Target, an Arm DNA-binding domain-containing protein from Bacteroidales (possibly one domain of it): MKSTFRILFYVKRDKQKSDGTLPIMCRITIDGQPSRFNTKMSINPKIWDAKTAVAIGKSNEAIEVNALLNEIKTSIHNVYHDLQTKENNVNAERVKNIFLGIDGKNGKIDPLKTEESAPLKLCVQNSQKLSSVSGS

Starting binder, a 120-residue nanobody: QVQLVESGGGLVQPGGSLRLSCAASGFIFRNAVMSWVRQAPGEGFEWVSSIFGSGFKLDGDSAKGRFTTSRDDAKNTLYLQMSNLQPEDTGVYYCATDDNYDDDDDDESWGQGTQVTVSS

A model of the two together, with the target as the first chain:
Amino acid sequence: MKSTFRILFYVKRDKQKSDGTLPIMCRITIDGQPSRFNTKMSINPKIWDAKTAVAIGKSNEAIEVNALLNEIKTSIHNVYHDLQTKENNVNAERVKNIFLGIDGKNGKIDPLKTEESAPLKLCVQNSQKLSSVSGS
Amino acid sequence: QVQLVESGGGLVQPGGSLRLSCAASGFIFRNAVMSWVRQAPGEGFEWVSSIFGSGFKLDGDSAKGRFTTSRDDAKNTLYLQMSNLQPEDTGVYYCATDDNYDDDDDDESWGQGTQVTVSS
């Protein structure tokens, strides 16, 4: 039995942060049905190539971001292939939720609890590790 | 309310080891990405590592090969095992949490930090 499976990283150009970086999103598509999540990584738009969906150049930021995106892609591939050996109806949302770790016993976070806070924070966005806030 | 309390910092000689802990409360820990971030004296913040609720880990360049991030969801605790510490690892180490995967907010909660000092 054959299914289609694709992973795409892209940036949200309408969500540029105050330090000038763009957030990186991930889209998982299985059998034409997409699911998306915010990787919580961001990237200097000057080094993001939308055509190839990678950071370009030899800066530490570009090299590290590309390595991290590859790790995410590999992990999502592993989740997908593992589920295919166990379940008949693997979809993109289920792969996403397992990768993120929100596919608990009941699935969703109770909205009555304090809803919080984005996952992976790459405090490194530019040449320095993070748009800096000098400590006092 | 989210609370994150780091501990385990201290003074260590170069080549030494430390284990940091972050006790968490006020949110559904198993659903959150937990991260370590550090700040050296006079510098900006540097991401060290993150671990997803699934157990998937991402390590920054500073952590690869020397630091191991782990979580215990039963104890709501994040750990950082640091080995082969060098003076460049001196700084305040913060625990951070984030469980919002939508594209809107850049909000995360941080602890107060724990000081790590590697004396030369």

Numbering is sequential along each chain, with no antibody scheme. All structures and outcomes here are a structural model's predictions, plausible but untested by experiment.

At the starting site, the binder's CDR2 lay against a largely hydrophobic target surface that included L68, I72, F99 and L100. Its acidic CDR3 ran along the target strand bearing N38 and formed salt bridges with target K12, K15 and K17.

## Design 1

F52Y + D99N + Y101D ranked far worse than the start, which remained the running best. No reliable pose emerged. Binder F52 had packed on target L100, while D99 had only grazed the target. Binder Y101 had covered target L100, I102 and P119, so putting a charge on that nonpolar patch was a plausible cause.

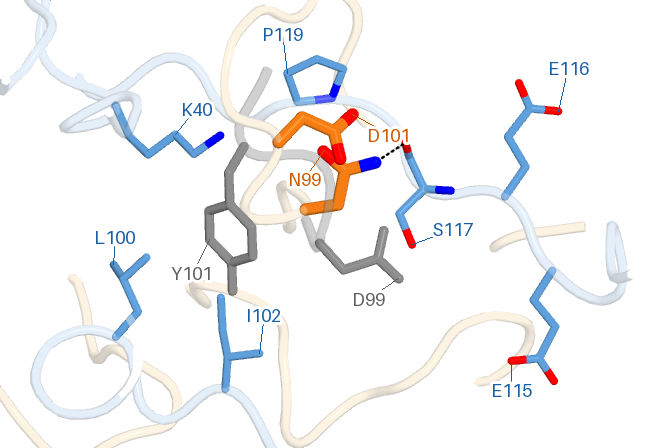
Y101D and D99N with target K40, L100, I102 and P119, showing old side chains in gray, new ones in orange and target residues in blue. In every panel, a dashed line is a polar contact in that particular model; the description keeps to bonds found in a majority of the models.

## Design 2

Y101F + D106T + E108W had a large positive predicted effect and became the running best. In a shifted pose, CDR3's F101 kept the backbone hydrogen bond with target N38 and packed on K40 and L100. Binder T106 traded a salt bridge with target K17 for a hydrogen bond to N38 and contact with K40. Binder W108 also reached K40, where glutamate had made little contact with the target. Covering the lysine's hydrocarbon stem may have outweighed the lost salt bridges, which included binder D103's with target K12.

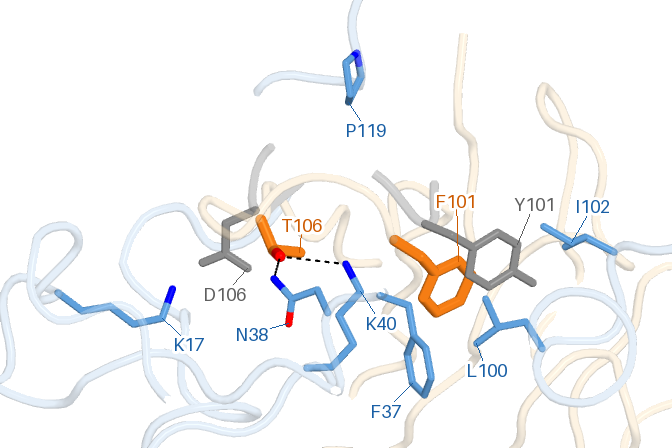
Y101F and D106T with target K17, N38, K40 and L100.

## Design 3

R30N + D104S + T106D ranked better and was carried forward. The pose moved again. Restored to CDR3, D106 bridged both target K17 and K40 while still hydrogen-bonding to N38, a likely benefit of an acid between two lysines. Binder S104 stayed on target K12 and K15, adding P23 and a backbone hydrogen bond to N38. CDR1 position 30 only brushed target G101, before and after.

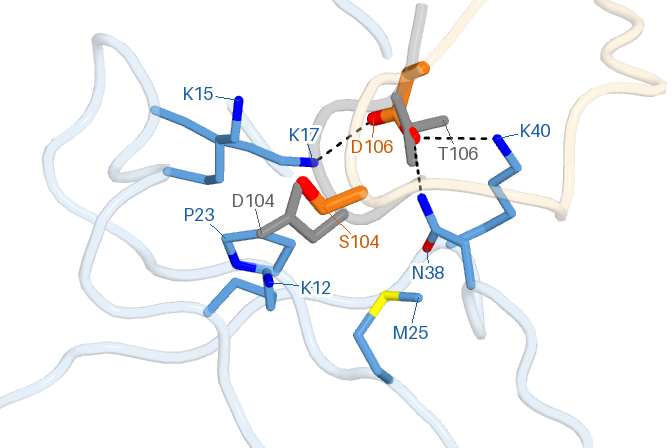
D104S and T106D with target K12, K15, K17, P23, N38 and K40.

## Design 4

N30R + F101D + W108E was strongly disfavored by the calculation, and no dependable pose was found. Binder N30 had been peripheral, but F101 had packed on target K40 and L100, and W108 on K40, L120 and L122. Acids might seem to suit K40, yet these two probably could not replace the rings' nonpolar surface.

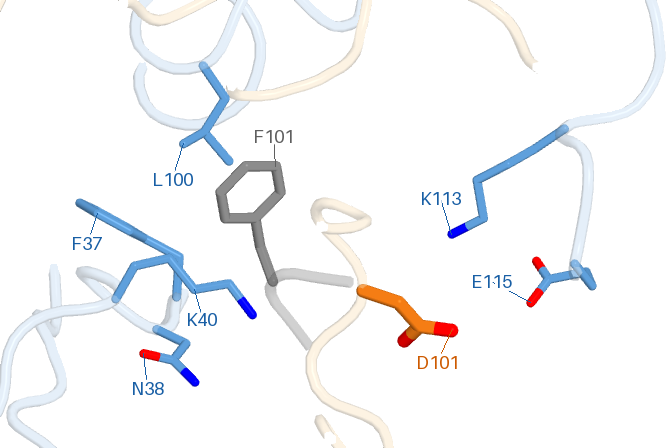
F101D, laid onto the earlier design's pose, with target N38, K40 and L100.

## Design 5

F27G + S104Y + D107N was expected to be a stronger binder and became the running best. CDR3's Y104 kept the serine's contacts and extended to target M25, suggesting room for a ring among the lysine stems. Binder N107 packed on target P111, whereas aspartate had only skimmed the surface. CDR1 position 27 had no steady contact in either form.

As the pose shifted, binder V2 and F29 settled on target I109, and binder I28 moved from I109 to N106. Binder D106 lost its hydrogen bond to target N38. Any of the three substitutions could have driven the gain.

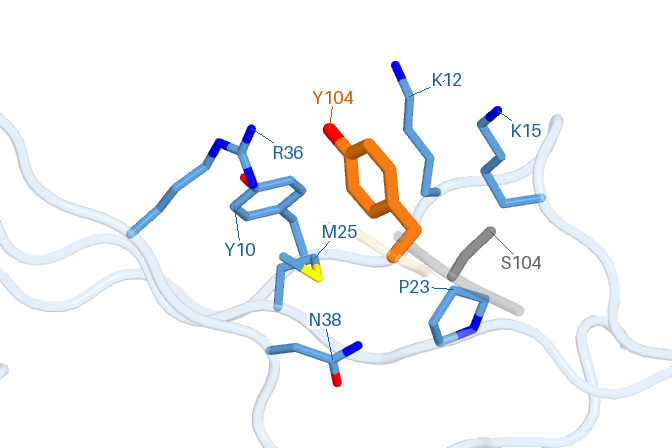
S104Y with target K12, K15, P23, M25 and N38.

## Design 6

S54R + D98E + D106E ranked far below the running best, design 5. The model could not place it with confidence. CDR2's small S54 had hydrogen-bonded to the backbone of target F99 and L100, where arginine may not fit. Binder D98 had paired with target K40, and D106 with K17 and K40. Glutamate preserved their charge but lengthened their reach.

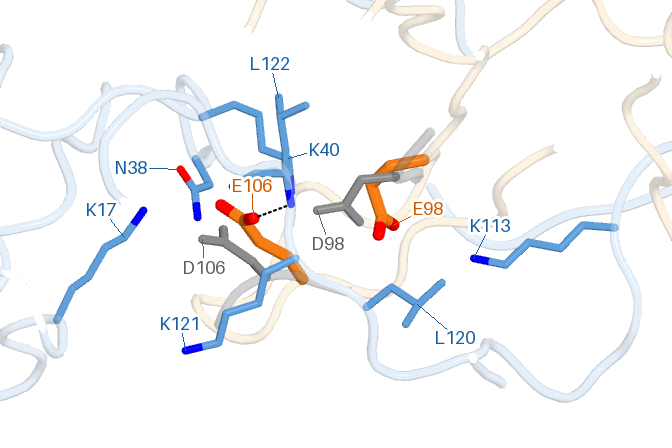
D106E and D98E with target K17, N38 and K40.

## Design 7

The calculation strongly disfavored I28L + L58I + F101N, leaving its pose uncertain. Binder I28 had touched target N106, and L58 had rested on the helix at L68, E71 and I72. Those two substitutions changed only branching. F101N removed the ring from target K40 and L100, making it the likelier culprit.

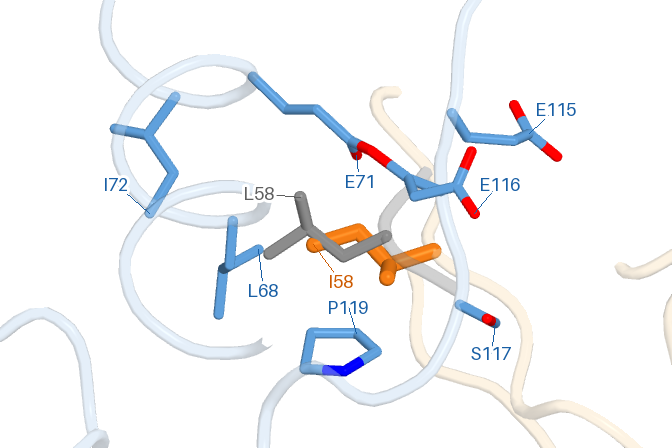
L58I with target L68, E71 and I72.

## Design 8

For D98E + D103L + Y104I, the predicted effect was large and negative. Local contacts did not explain it: binder E98 still paired with target K40, L103 kept its backbone bond to N38, and I104 touched the same residues as tyrosine. The pose shifted, however, and binder V2, I28 and F29 lost their hold on the target loop at N106 and I109.

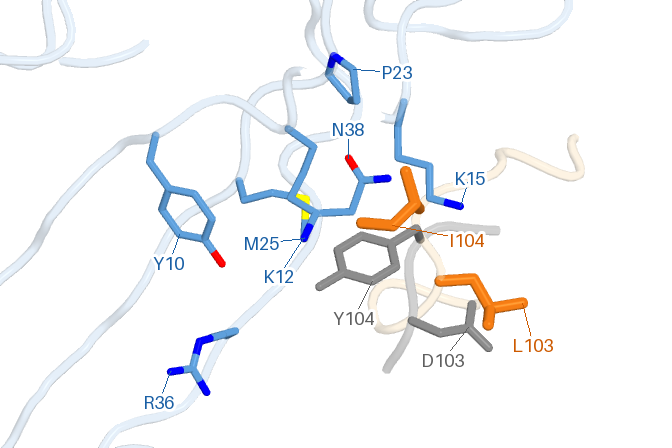
Y104I and D103L with target K12, K15, P23, M25 and N38.

## Design 9

N30R + F101D + Y104D was expected to be a much weaker binder. CDR3's D101 made no steady contact. Binder D104 gained a salt bridge with target K12 but gave up P23, M25 and N38, apparently a poor exchange. In the altered pose, binder R30 touched target D110 instead of N106, and V2, I28 and F29 again left the loop.

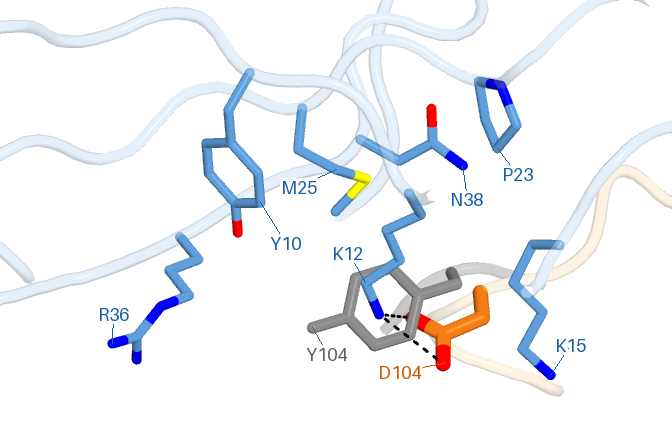
Y104D with target K12, K15, P23, M25 and N38.

## Design 10

F101Y + Y104D + W108E ranked far worse than the running best. Binder Y101 retained target N38 and L100 but left K40. Binder D104 scarcely reached target K15, and E108 kept only L120 of tryptophan's K40, P119 and L120. The pose shifted, and binder D102, D103 and D105 lost backbone hydrogen bonds to target R36, N38 and K40. The rings may have helped hold CDR3 along that stretch.

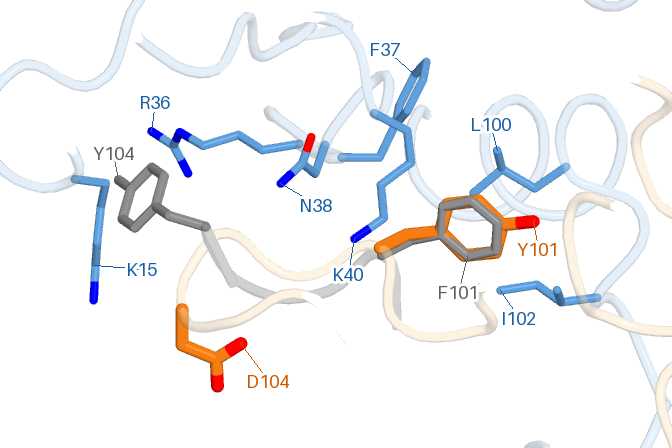
F101Y and Y104D with target K15, N38, K40 and L100.

## Design 11

S54G + Y104D + D106S was expected to hurt considerably. Binder G54 lost serine's hydrogen bonds to target F99 and L100, D104 had no stable contact, and S106 gave up both lysine salt bridges. Binder D103 picked up target K12 and M25, but this apparently could not offset losses in both CDR2 and CDR3.

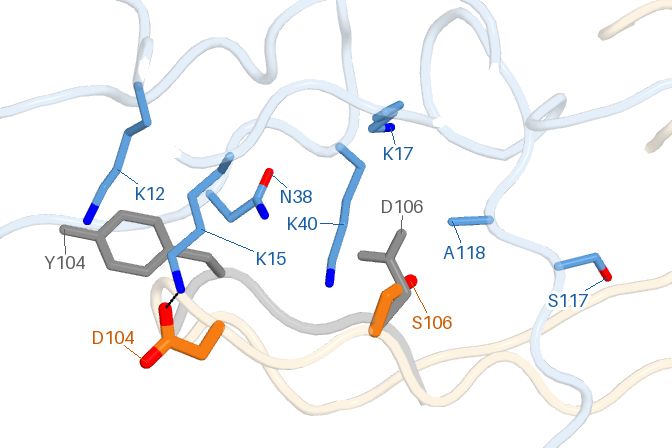
D106S and Y104D with target K12, K15, K17 and K40.

## Design 12

F29S + N100D + W108I had a strongly negative predicted effect. CDR1's S29 no longer reached target I109, and binder I108 moved from target K40, P119 and L120 to K121 and L122. Binder D100 kept the backbone bond to target K40, so the two lost rings seemed more responsible. The shifted pose also cost binder V2, I28 and D99 contacts with the target loop.

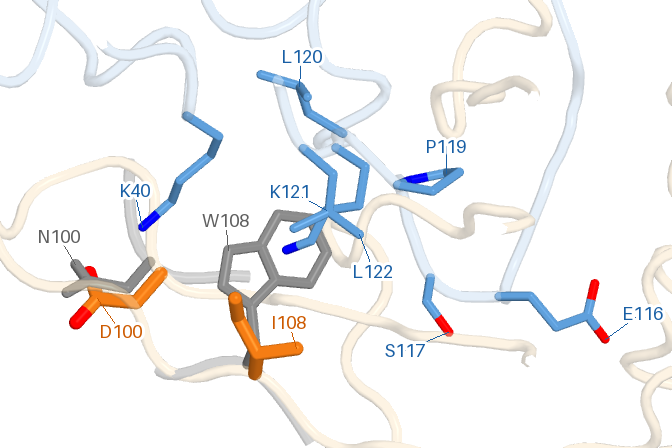
W108I and N100D with target K40, P119, L120, K121 and L122.

## Design 13

With F52Y + L58I + D99Y, the design ranked far worse. Binder Y52 added target F99, but I58 kept only L68 on the helix. Binder D99 had hydrogen-bonded to target K108 and the I109 backbone, whereas tyrosine engaged K113. The short aspartate may have secured this loop, since binder V2 and F29 also left I109.

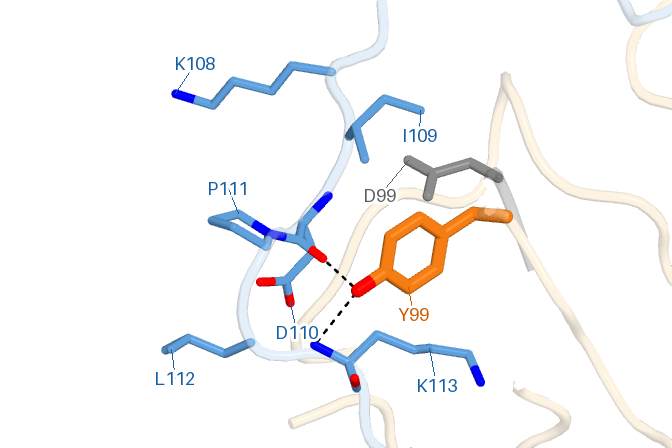
D99Y with target K108, I109 and K113.

## Design 14

I28Y + F52I + D102S was heavily disfavored by the calculation. Binder I52 kept target L100 and added F99. In a changed pose, binder Y28 took up target I109 and P111, perhaps displacing V2, F29 and D99, which all lost contacts with I109. Binder S102 lacked aspartate's salt bridge with target K108 and its backbone bond to R36.

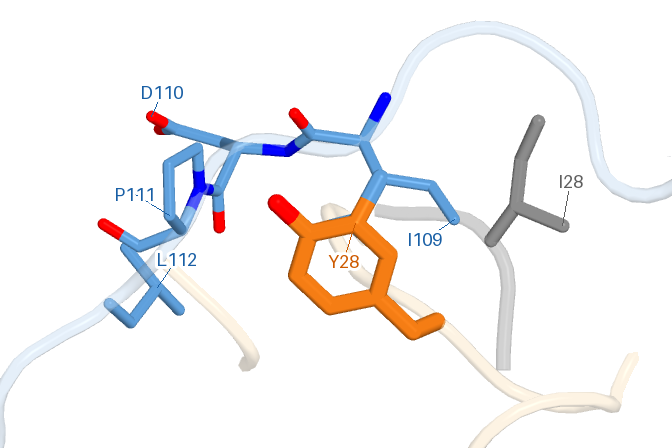
I28Y, with the old binder laid onto the new pose, beside target I109 and P111.

## Design 15

S35Y + S50N + L58E was predicted to bind far more weakly, with no trustworthy pose. Neither binder serine had steadily touched the target, though larger residues could have crowded the nanobody itself. Binder E58 would have put a charge against target L68 and I72, next to the like-charged E71.

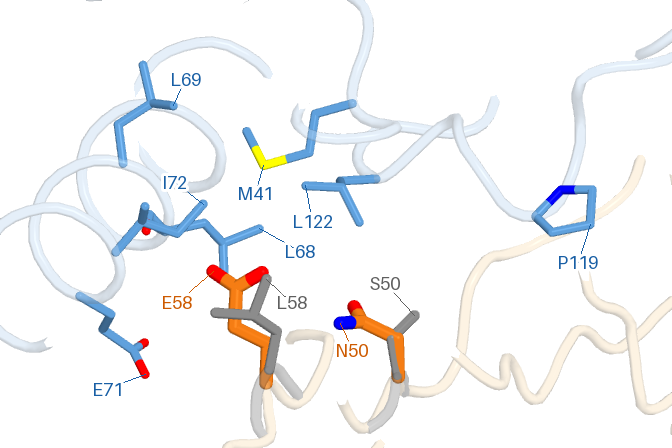
L58E and S50N, laid onto the earlier design's pose, with target L68, E71 and I72.

## What the target wants

Design 5 was the best overall, ranking far above the start with a confidently predicted interface. It carried F27G + R30N + Y101F + D104Y + D107N + E108W.

Final sequence: QVQLVESGGGLVQPGGSLRLSCAASGGIFNNAVMSWVRQAPGEGFEWVSSIFGSGFKLDGDSAKGRFTTSRDDAKNTLYLQMSNLQPEDTGVYYCATDDNFDDYDDNWSWGQGTQVTVSS

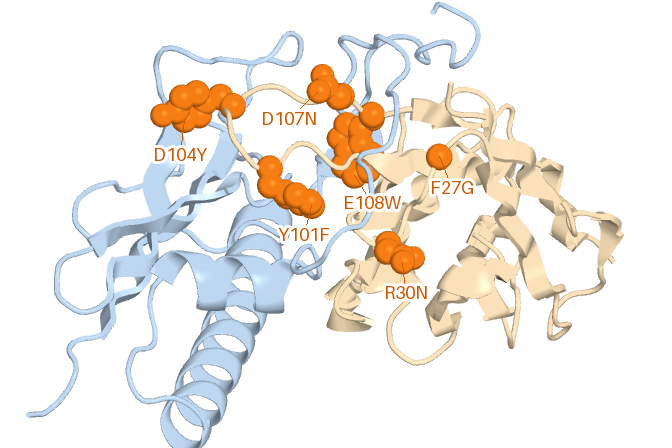
The final complex, with the target pale blue, the binder pale orange and side chains that differ from the start as orange spheres.

Substitutions always came in threes, so preferences at single positions were inferred. The predictions favored a CDR3 whose backbone bonded along target R36, N38 and K40, supported by three aromatic residues. Binder F101 sat on target K40 and L100, Y104 on K12, K15, P23 and M25, and W108 on K40, P119 and L120. Aspartates were favored at binder 98 and 106 for target K40 and K17, and at 99 and 102 for the loop around K108.

Elsewhere, the calculation favored nonpolar binder V2 and F29 against target I109, and F52 and L58 against L100 and the L68 helix. The untested F56 also packed on that helix. A small hydrogen-bonding serine suited binder position 54.

The predictions argued against small polar residues at binder 101, acids at 58, 104 or 108, bulk at 54 or 99, and changes that loosened contact with target N106 and I109. Although the site was rich in lysine, the favored binder covered those side chains with rings as well as pairing with their charges.